The target was the chaperone NapD, from Pseudomonadota.

Target sequence: MNIASLVVRAKPEDFAVVHDFLKQVPGVEVQGESLETGRIVVTVEDGEGWSVTDSILKVNLGPRVQGVTLAYEYTDEGLENLEA

Starting antibody Fv, numbered sequentially along each of VH and VL: VH: QVQLVESGGGVVRPGRSLRLSCAASGFTFSSYNMNWVRQAPGKGLEWVAYISDDGSRIYYRDSVKGRFTISRDDSKNTLYLQMNSLRTEDTAVYYCARLGIYEIGPWTFHAGLDVWGLGTTVTVSS VL: DIVMTQSPLSLSVTPGEPASISCRSSQSLFFIDDIYLLDWYLQKPGHSPQLLIYLASNRDSGVPDRFSGSGSGTEYTLKISRVEAEDVGVYYCMQSIRSPHTFGQGTKLEIK

Predicted starting complex, target first:
């Protein structure tokens, strides 16, 4: 399974709208925010019926989202060798 | 005093249901994400379920999906865990736990299970 | 699921001496900046768990400064600079970067 950490930028006055949207994106969990710098930080994990890439795209297209920065990405494509 | 108090545990046979409650006081319950964590006798801690502050995001461990339902009623400051189709492996002390809110520099993070209840015991046996 | 592996599983310490507990994750717990989604808990005998350290290195309110957390990536350490009798119990690490959130197996700390 894959996971990403995103910094979502928005105006402080739009945080309520952005939070409501982020809660609808599959695999997204809000971990924190900074009103001072206009940032919301989230984790995104893939699951059944969605991927990290699809959810990152949805976050980037969200209402009042000014931008999205990928802070970290982990892929577990090699995890099959760890399951023995 | 910030406090969480669980209730609703008991002894039941496999296949039956129980509803756990967790009463919150001393803080603004509606501002916090909440969790259930359990501990089987003599074993370690096991995360069970999560519900966000507004109830819009809910997660379960795989072994309870479809059988357990987490919910909250902010007007009563109460967290719930409806447990259906109980199995012997569900036997444990069940804790409700609050996910903390911490400021680090300019950030506010949701992190750390900073308040725990005393636990309520669920025993599933024939 | 992310597997959290603690070492040692049991630890016996003379009062006043240091103690160190390791936690290794099967995946990186890095989130952003110097933030790692790893917490430490203590469960004293007969009690509910209590938070000690959040986000790898931050002490919760009321936790004595003899407790410290460090680490990054997949390896984390809880240190007690001078163990006291009240520190007896089982210590757990927990990751919250991926669902399901998972705990380590626990490390039992006892006094010699």
């Amino acid at each position: 399974m894959n996971i990403a950490s995103l910094v979502v930028r928005a105006k402080p006055e739009d945080f309520a709208v952005v939070h409501d949207f982020l809660k609808q994106v599959p695999g997204v969990e809000v971990q924190g925010e900074s009103l001072e710098t206009g940032r919301i930080v989230v984790t995104v994990e893939d699951g059944e019926g969605w991927s990290v890439t699809d959810s990152i795209l949805k976050v980037n297209l969200g209402p009042r989202v000014q931008g999205v920065t990928l802070a970290y990405e982990y892929t577990d494509e090699g995890l099959e060798n760890l399951e023995a | 005093q910030v406090q969480l108090v669980e209730s609703g545990g008991g002894v039941v046979r496999p296949g039956r249901s129980l509803r756990l409650s967790c009463a919150a006081s001393g803080f603004t319950f509606s501002s916090y994400n909440m969790n259930w964590v359990r501990q089987a006798p003599g074993k370690g801690l096991e995360w069970v379920a999560y519900i966000s502050d507004d109830g819009s995001r809910i997660y379960y461990r795989d072994s309870v999906k479809g059988r357990f339902t987490i919910s909250r009623d902010d007007s009563k400051n109460t967290l719930y865990l409806q447990m259906n189709s109980l199995r012997t492996e569900d036997t444990a002390v069940y804790y409700c736990a609050r996910l903390g809110i911490y400021e680090i520099g300019p950030w506010t993070f949701h992190a750390g299970l900073d308040v725990w209840g005393l636990g309520t015991t669920v025993t599933v046996s024939s | 699921d992310i597997v959290m592996t603690q070492s040692p599983l049991s630890l016996s310490v003379t009062p006043g001496e240091p103690a160190s507990i390791s936690c290794r994750s099967s995946q990186s717990l890095f989130f952003i900046d110097d933030i790692y989604l790893l917490d430490w808990y203590l469960q004293k005998p007969g009690h509910s768990p209590q938070l000690l350290i959040y986000l790898a290195s931050n002490r919760d309110s009321g936790v004595p400064d003899r407790f410290s957390g460090s680490g990054s990536g997949t390896e984390y350490t809880l240190k007690i600079s001078r163990v006291e009798a009240e520190d007896v119990g089982v210590y757990y690490c927990m990751q919250s970067i991926r669902s399901p959130h998972t705990f380590g197996q626990g490390t039992k700390l006892e006094i010699k």

All the structures and effects described here come from computed predictions, not from measurements.

## Mutant 1: VL R98→N

The swap VL R98→N scored below the starting design, which remained the template, meaning the best design so far. In CDR-L3, the arginine had lain against target M1 and I3, hydrogen-bonded to the M1 backbone and formed a salt bridge with target D76. Asparagine kept only the I3 contact, probably because it is short and uncharged.

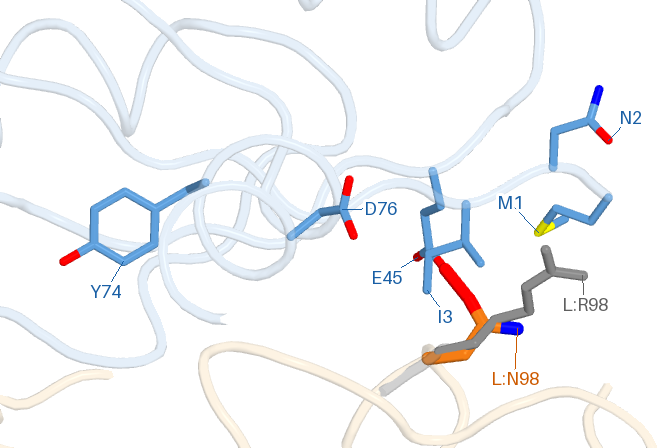
VL R98→N, with the old side chain in gray, the new one in orange, and target M1, N2, I3, E45, Y74 and D76 in blue. Each close-up shows one of several predicted models, with close polar atoms joined by dashes; the text goes by what most predictions agree on, which may be fewer bonds.

## Mutant 2: VH Y50→I and VL R98→Y

Pairing VH Y50→I with VL R98→Y had a strongly negative predicted effect. The swaps removed both the CDR-H2 tyrosine that hydrogen-bonded to target E29 and the arginine at NapD's N-terminus. The mutant could not be placed reliably on the target, so there were no new contacts to read, and neither swap could be singled out.

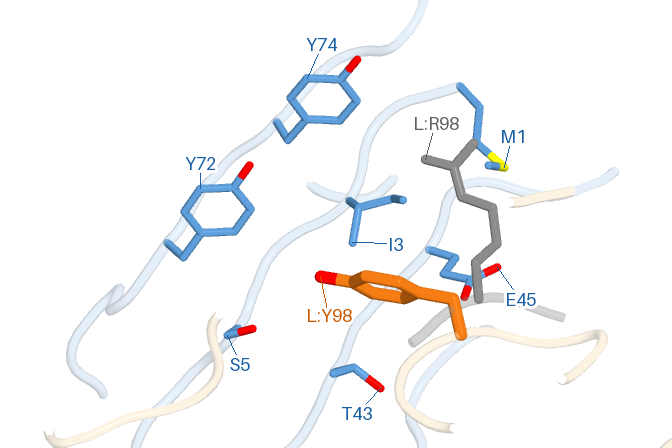
VL R98→Y, shown with target M1, I3, S5, T43, E45, Y72 and Y74.

## Mutant 3: VH T108→V

VH T108→V scored about level with the template and was not kept. This CDR-H3 residue made a backbone-to-backbone hydrogen bond with target E33, and so did the valine. Such a bond needs no side-chain hydroxyl, which likely explains why a residue of similar shape served equally well.

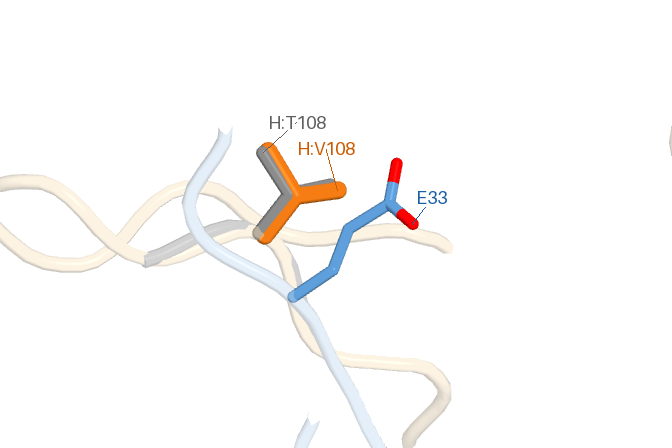
VH T108→V beside target E33.

## Mutant 4: VH Y50→M and VH R57→E

With VH Y50→M and VH R57→E, the design scored far below the template. VH R57, in CDR-H2, had donated hydrogen bonds to the backbone of target L22, K23, V25 and V28. Glutamate cannot do that, and it would bring negative charge near target E29 just as the tyrosine's bond to E29 was removed. This remained an inference, since no dependable arrangement of the complex emerged.

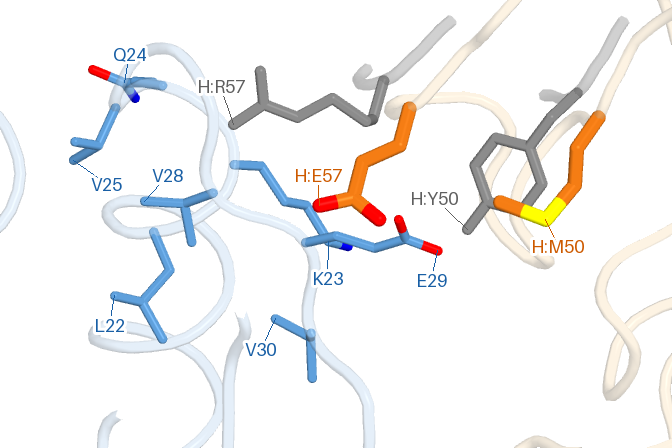
VH R57→E and VH Y50→M, with target L22, K23, Q24, V25, V28, E29 and V30.

## Mutant 5: VL I32→F and VL S99→T

The predicted effect of VL I32→F with VL S99→T was strongly positive, and this mutant became the template. In CDR-L1, isoleucine had touched target V7 and A71, whereas phenylalanine rested on target V41, another hydrophobic strand residue. In CDR-L3, threonine kept serine's backbone hydrogen bond to target E45 and added a side-chain hydrogen bond and packing there. Either swap, or both, could have supplied the gain.

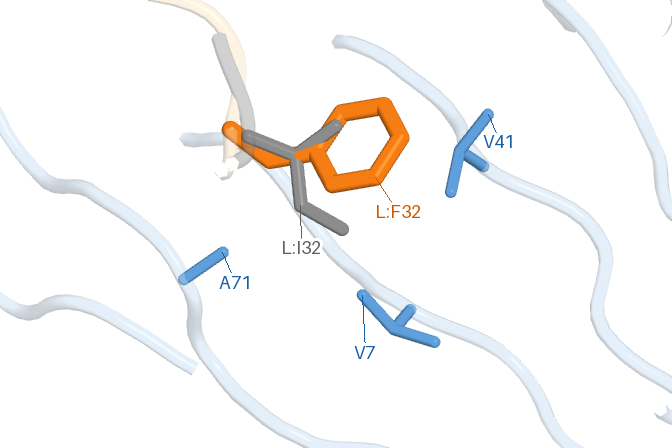
VL I32→F among target V7, V41 and A71.

## Mutant 6: VL T99→E

VL T99→E scored far below the new template. The backbone bond to target E45 survived, but threonine's side-chain bond and packing did not. Nearby, VL I97 lost contact with target I3, and VL R98 lost a hydrogen bond to the target N2 backbone. Repulsion between the two glutamates plausibly unsettled this stretch of CDR-L3.

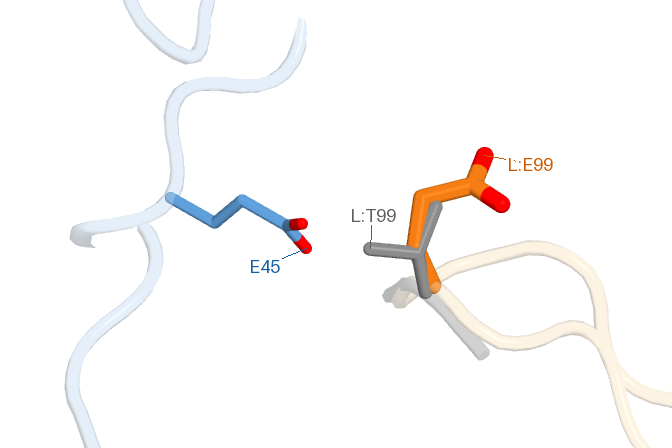
VL T99→E next to target E45.

## Mutant 7: VH D53→Y

The predicted effect of VH D53→Y was neutral, and the template stood. The CDR-H2 aspartate had formed a salt bridge with K23, on a target helix. Tyrosine only grazed that lysine, while VH S56 came into contact with it. The bridge seemed either to be worth little or to be easily compensated.

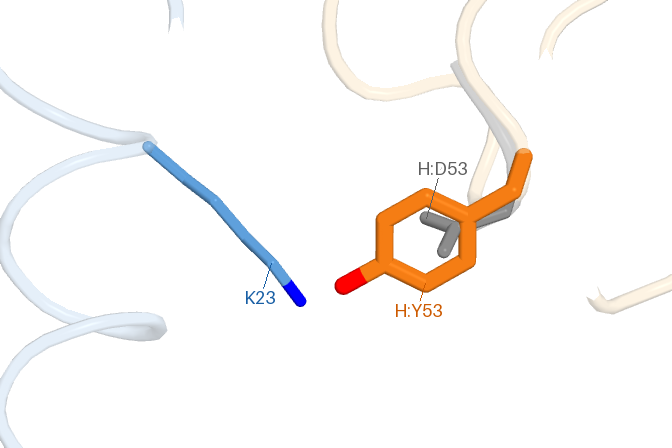
VH D53→Y near target K23.

## Mutant 8: VH W107→T and VL F31→V

Together, VH W107→T and VL F31→V scored below the template. The CDR-H3 tryptophan had spread across target E33, S34, R39 and V41, but threonine reached only E33. The CDR-L1 phenylalanine had covered target S5, Q31, V41, V42 and T43, while valine kept just T43 and the backbone hydrogen bond to S5. New contacts from VH P106 to target T37 and from VL F32 to target V7 apparently did not make up for losing both aromatic side chains.

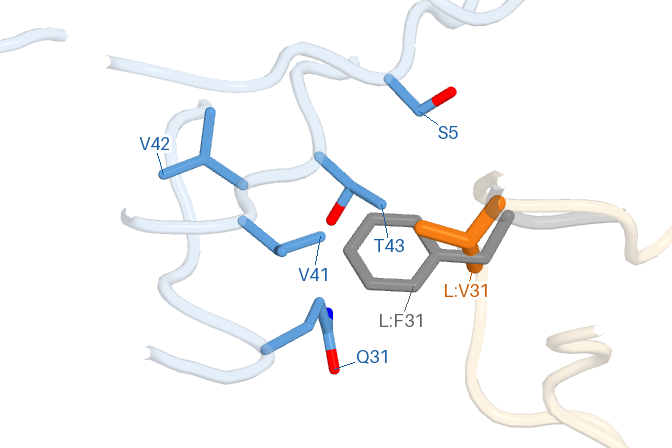
VL F31→V, with target S5, Q31, V41, V42 and T43.

## Mutant 9: VH R57→W and VL R98→L

Combining VH R57→W and VL R98→L had a strongly negative predicted effect. In this template, VH R57 paired with target E29 besides making its backbone bonds. VL R98 lay along target M1, I3 and E45, bonded to the N2 backbone and paired with target D46.

Without the arginines, the antibody shifted. Tryptophan settled against target F21, V25, P26 and K58, leucine merely brushed target N60 and L61, and the contacts of VH Y50 with target E29 and VH P106 with target E36 disappeared. The arginines' polar bonds had probably helped to fix the orientation.

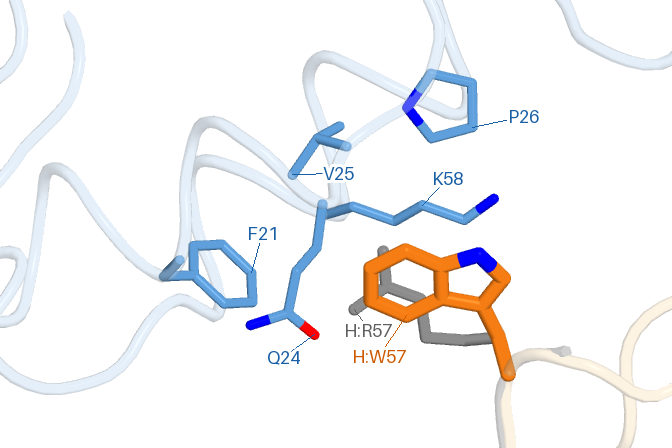
VH R57→W, with the old binder laid onto the new pose beside target F21, Q24, V25, P26 and K58.

## Mutant 10: VH R57→L and VL F32→T

The mutant carrying VH R57→L and VL F32→T scored far below the template. Leucine has no side-chain donors for the target backbone, and threonine offers target V41 much less hydrophobic surface than phenylalanine. Either loss could have mattered, but the antibody's placement was too uncertain to show new contacts.

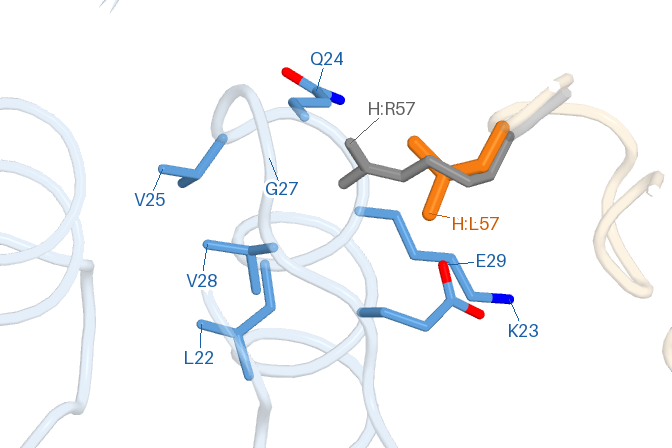
VH R57→L, with the mutant laid onto the template's pose beside target L22, K23, Q24, V25, G27, V28 and E29.

## Mutant 11: VH Y50→N and VL F32→W

VH Y50→N with VL F32→W scored about the same as the template, and neither swap was carried forward. Asparagine gave up the tyrosine's contacts with target E29, and VH H110 stopped packing against target Q31. Tryptophan, meanwhile, spanned target V7 as well as V41. Both swaps may have been harmless, or a gain at one site may have masked a loss at the other.

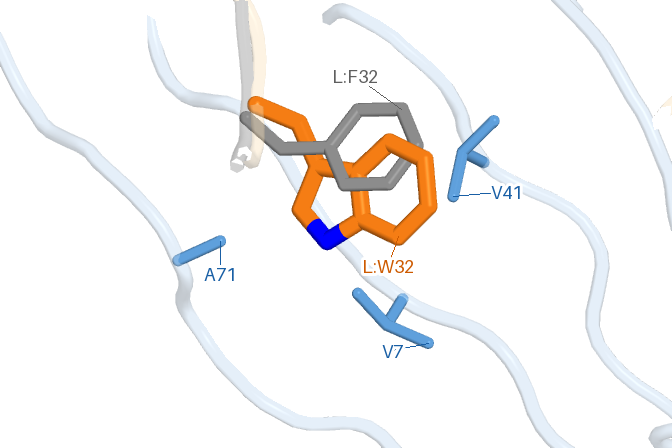
VL F32→W among target V7, V41 and A71.

## Mutant 12: VH F109→N and VL R98→M

For VH F109→N with VL R98→M, the predicted effect was strongly negative. The CDR-H3 phenylalanine had lain over target G32, where the absence of a side chain leaves room for a ring, and asparagine hardly reached Q31 or G32. Methionine preserved the packing against target M1 and I3 but lost the contacts with N2, E45 and D46. A long hydrophobic chain thus did only part of arginine's job, though its share of the drop was unknown.

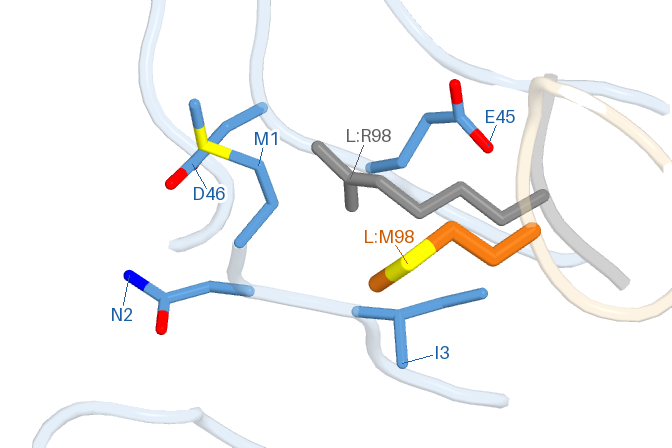
VL R98→M, with target M1, N2, I3, E45 and D46.

## Mutant 13: VH H110→S and VL F32→M

The swaps VH H110→S and VL F32→M left the design scoring far below the template. In CDR-H3, serine retained the backbone bond with target Q31 but lost histidine's packing against it. Methionine touched target V41, as phenylalanine had. These modest contact changes did not explain so large a drop.

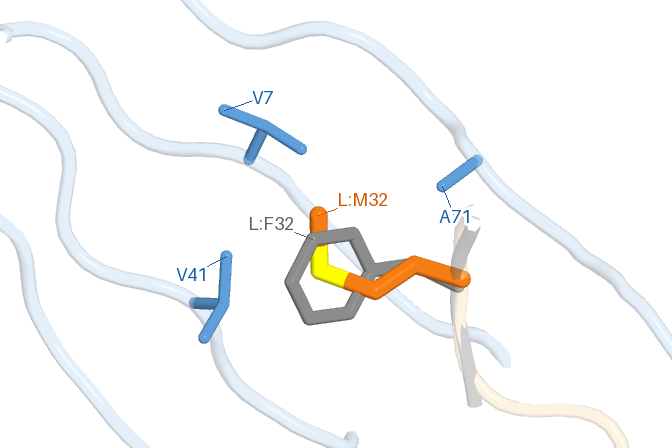
VL F32→M among target V7, V41 and A71.

## Mutant 14: VL F32→G and VL R98→K

VL F32→G plus VL R98→K had a strongly negative predicted effect. Glycine lost the contact with target V41, and lysine, despite its positive charge, held on to target I3 alone. VH F109 gained contacts with target Q31 and V41, while VH P106 lost target E36. Arginine's broad guanidinium group may matter beyond its charge, but the missing ring could also account for the result.

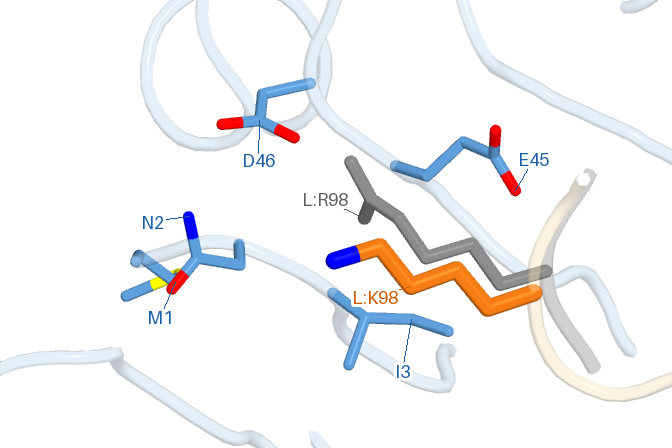
VL R98→K, with target M1, N2, I3, E45 and D46.

## Mutant 15: VH N33→R

VH N33→R scored above the template and replaced it. The CDR-H1 asparagine had made no lasting contact, whereas arginine formed a salt bridge with target E29 and a hydrogen bond to the target V30 backbone. As a single swap, it earned the credit alone. Its reach and charge apparently outweighed the loss of the VH D53 bridge to target K23 and of packing by VH H110 on target Q31 and VL Q27 on target Y74. VL F30 also picked up target E73.

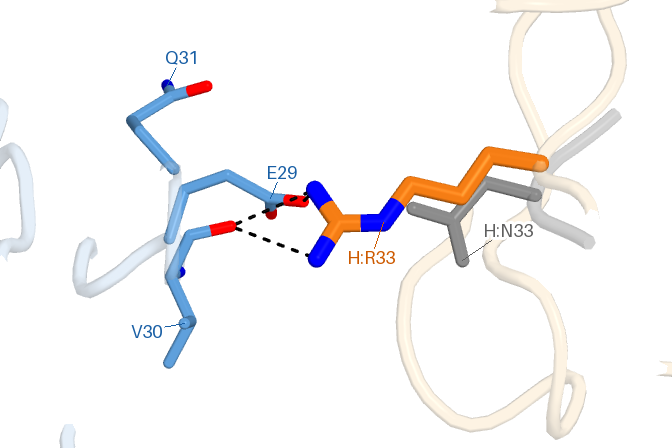
VH N33→R beside target E29, V30 and Q31.

## Mutant 16: VH L99→K and VL F31→L

With VH L99→K and VL F31→L, the predicted effect was positive, and both swaps entered the template. VH position 99, in CDR-H3, had no consistent target contact before or after. VL L31 kept the backbone bond to target S5 and the packing against Q31 and V41, but covered less than phenylalanine had. Elsewhere, VH W107 gained target G32, VL Q27 regained Y74 and VL S28 met Y72, while VL F30 left E73. Contacts at the swapped sites did not explain the gain, which may have been indirect.

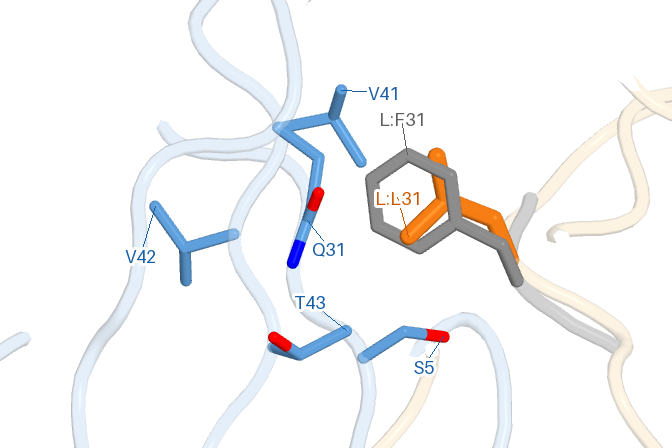
VL F31→L, with target S5, Q31, V41, V42 and T43.

## Mutant 17: VH D54→Y

VH D54→Y had no appreciable predicted effect, so the template was unchanged. The CDR-H2 aspartate had both packed against target K23 and formed a salt bridge with it, and tyrosine kept only the packing. As in mutant 7, pairing a charge with this lysine seemed dispensable.

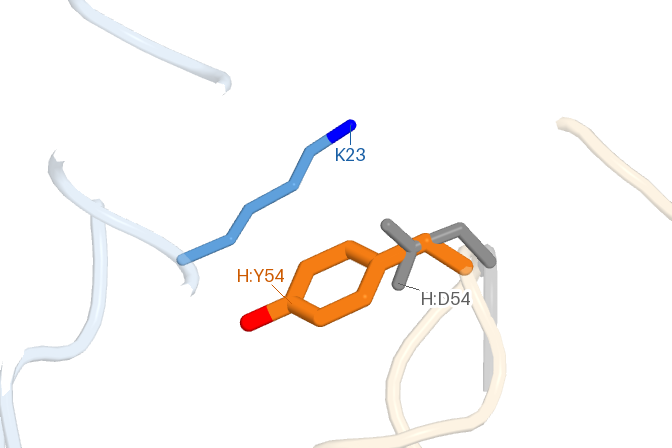
VH D54→Y near target K23.

## The best design

Mutant 16 was the best overall and scored far above the start. It carried VH N33→R, VH L99→K, VL F31→L, VL I32→F and VL S99→T, and its interface was predicted with confidence.

Final sequence: VH: QVQLVESGGGVVRPGRSLRLSCAASGFTFSSYRMNWVRQAPGKGLEWVAYISDDGSRIYYRDSVKGRFTISRDDSKNTLYLQMNSLRTEDTAVYYCARKGIYEIGPWTFHAGLDVWGLGTTVTVSS VL: DIVMTQSPLSLSVTPGEPASISCRSSQSLFLFDDIYLLDWYLQKPGHSPQLLIYLASNRDSGVPDRFSGSGSGTEYTLKISRVEAEDVGVYYCMQSIRTPHTFGQGTKLEIK

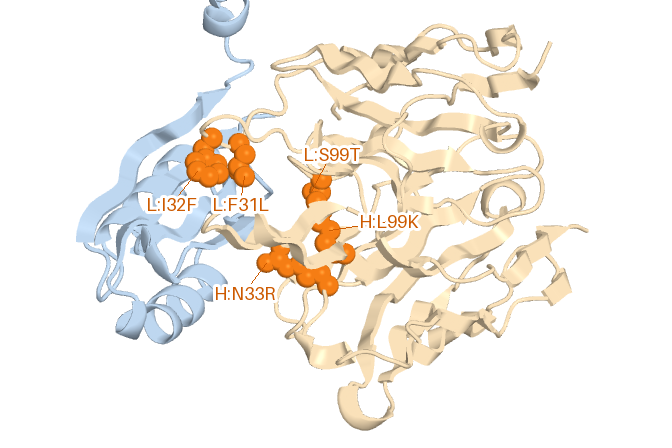
The whole final complex, with NapD in pale blue, the antibody in pale orange and the side chains that differ from the start as orange spheres.

## What NapD wants from a binder

The predictions favored arginines where NapD offered acidic side chains and accessible backbone: VH R33 at target E29 and V30, VH R57 along target L22 to V28, and VL R98 between the target's N-terminus and D46. Single swaps supported VH R33 and VL R98, whereas VH R57 was replaced only in double mutants, all of which scored far lower. Facing target E45, a small hydroxyl side chain suited VL 99, with threonine making more contacts than serine.

On the strands around target V7, G32 and V41, the favored designs had bulky hydrophobic groups: VH W107 and F109, leucine or phenylalanine at VL 31, and an aromatic ring at VL 32, although this evidence all came from paired swaps. CDR-H3 added backbone hydrogen bonds to target Q31, E33 and S34. VH 108 tolerated valine, and VH 53 and 54 each tolerated tyrosine.

The predictions argued against placing an acid opposite target E45, replacing VH R57 or VL R98, or shrinking several of the large packing residues at once.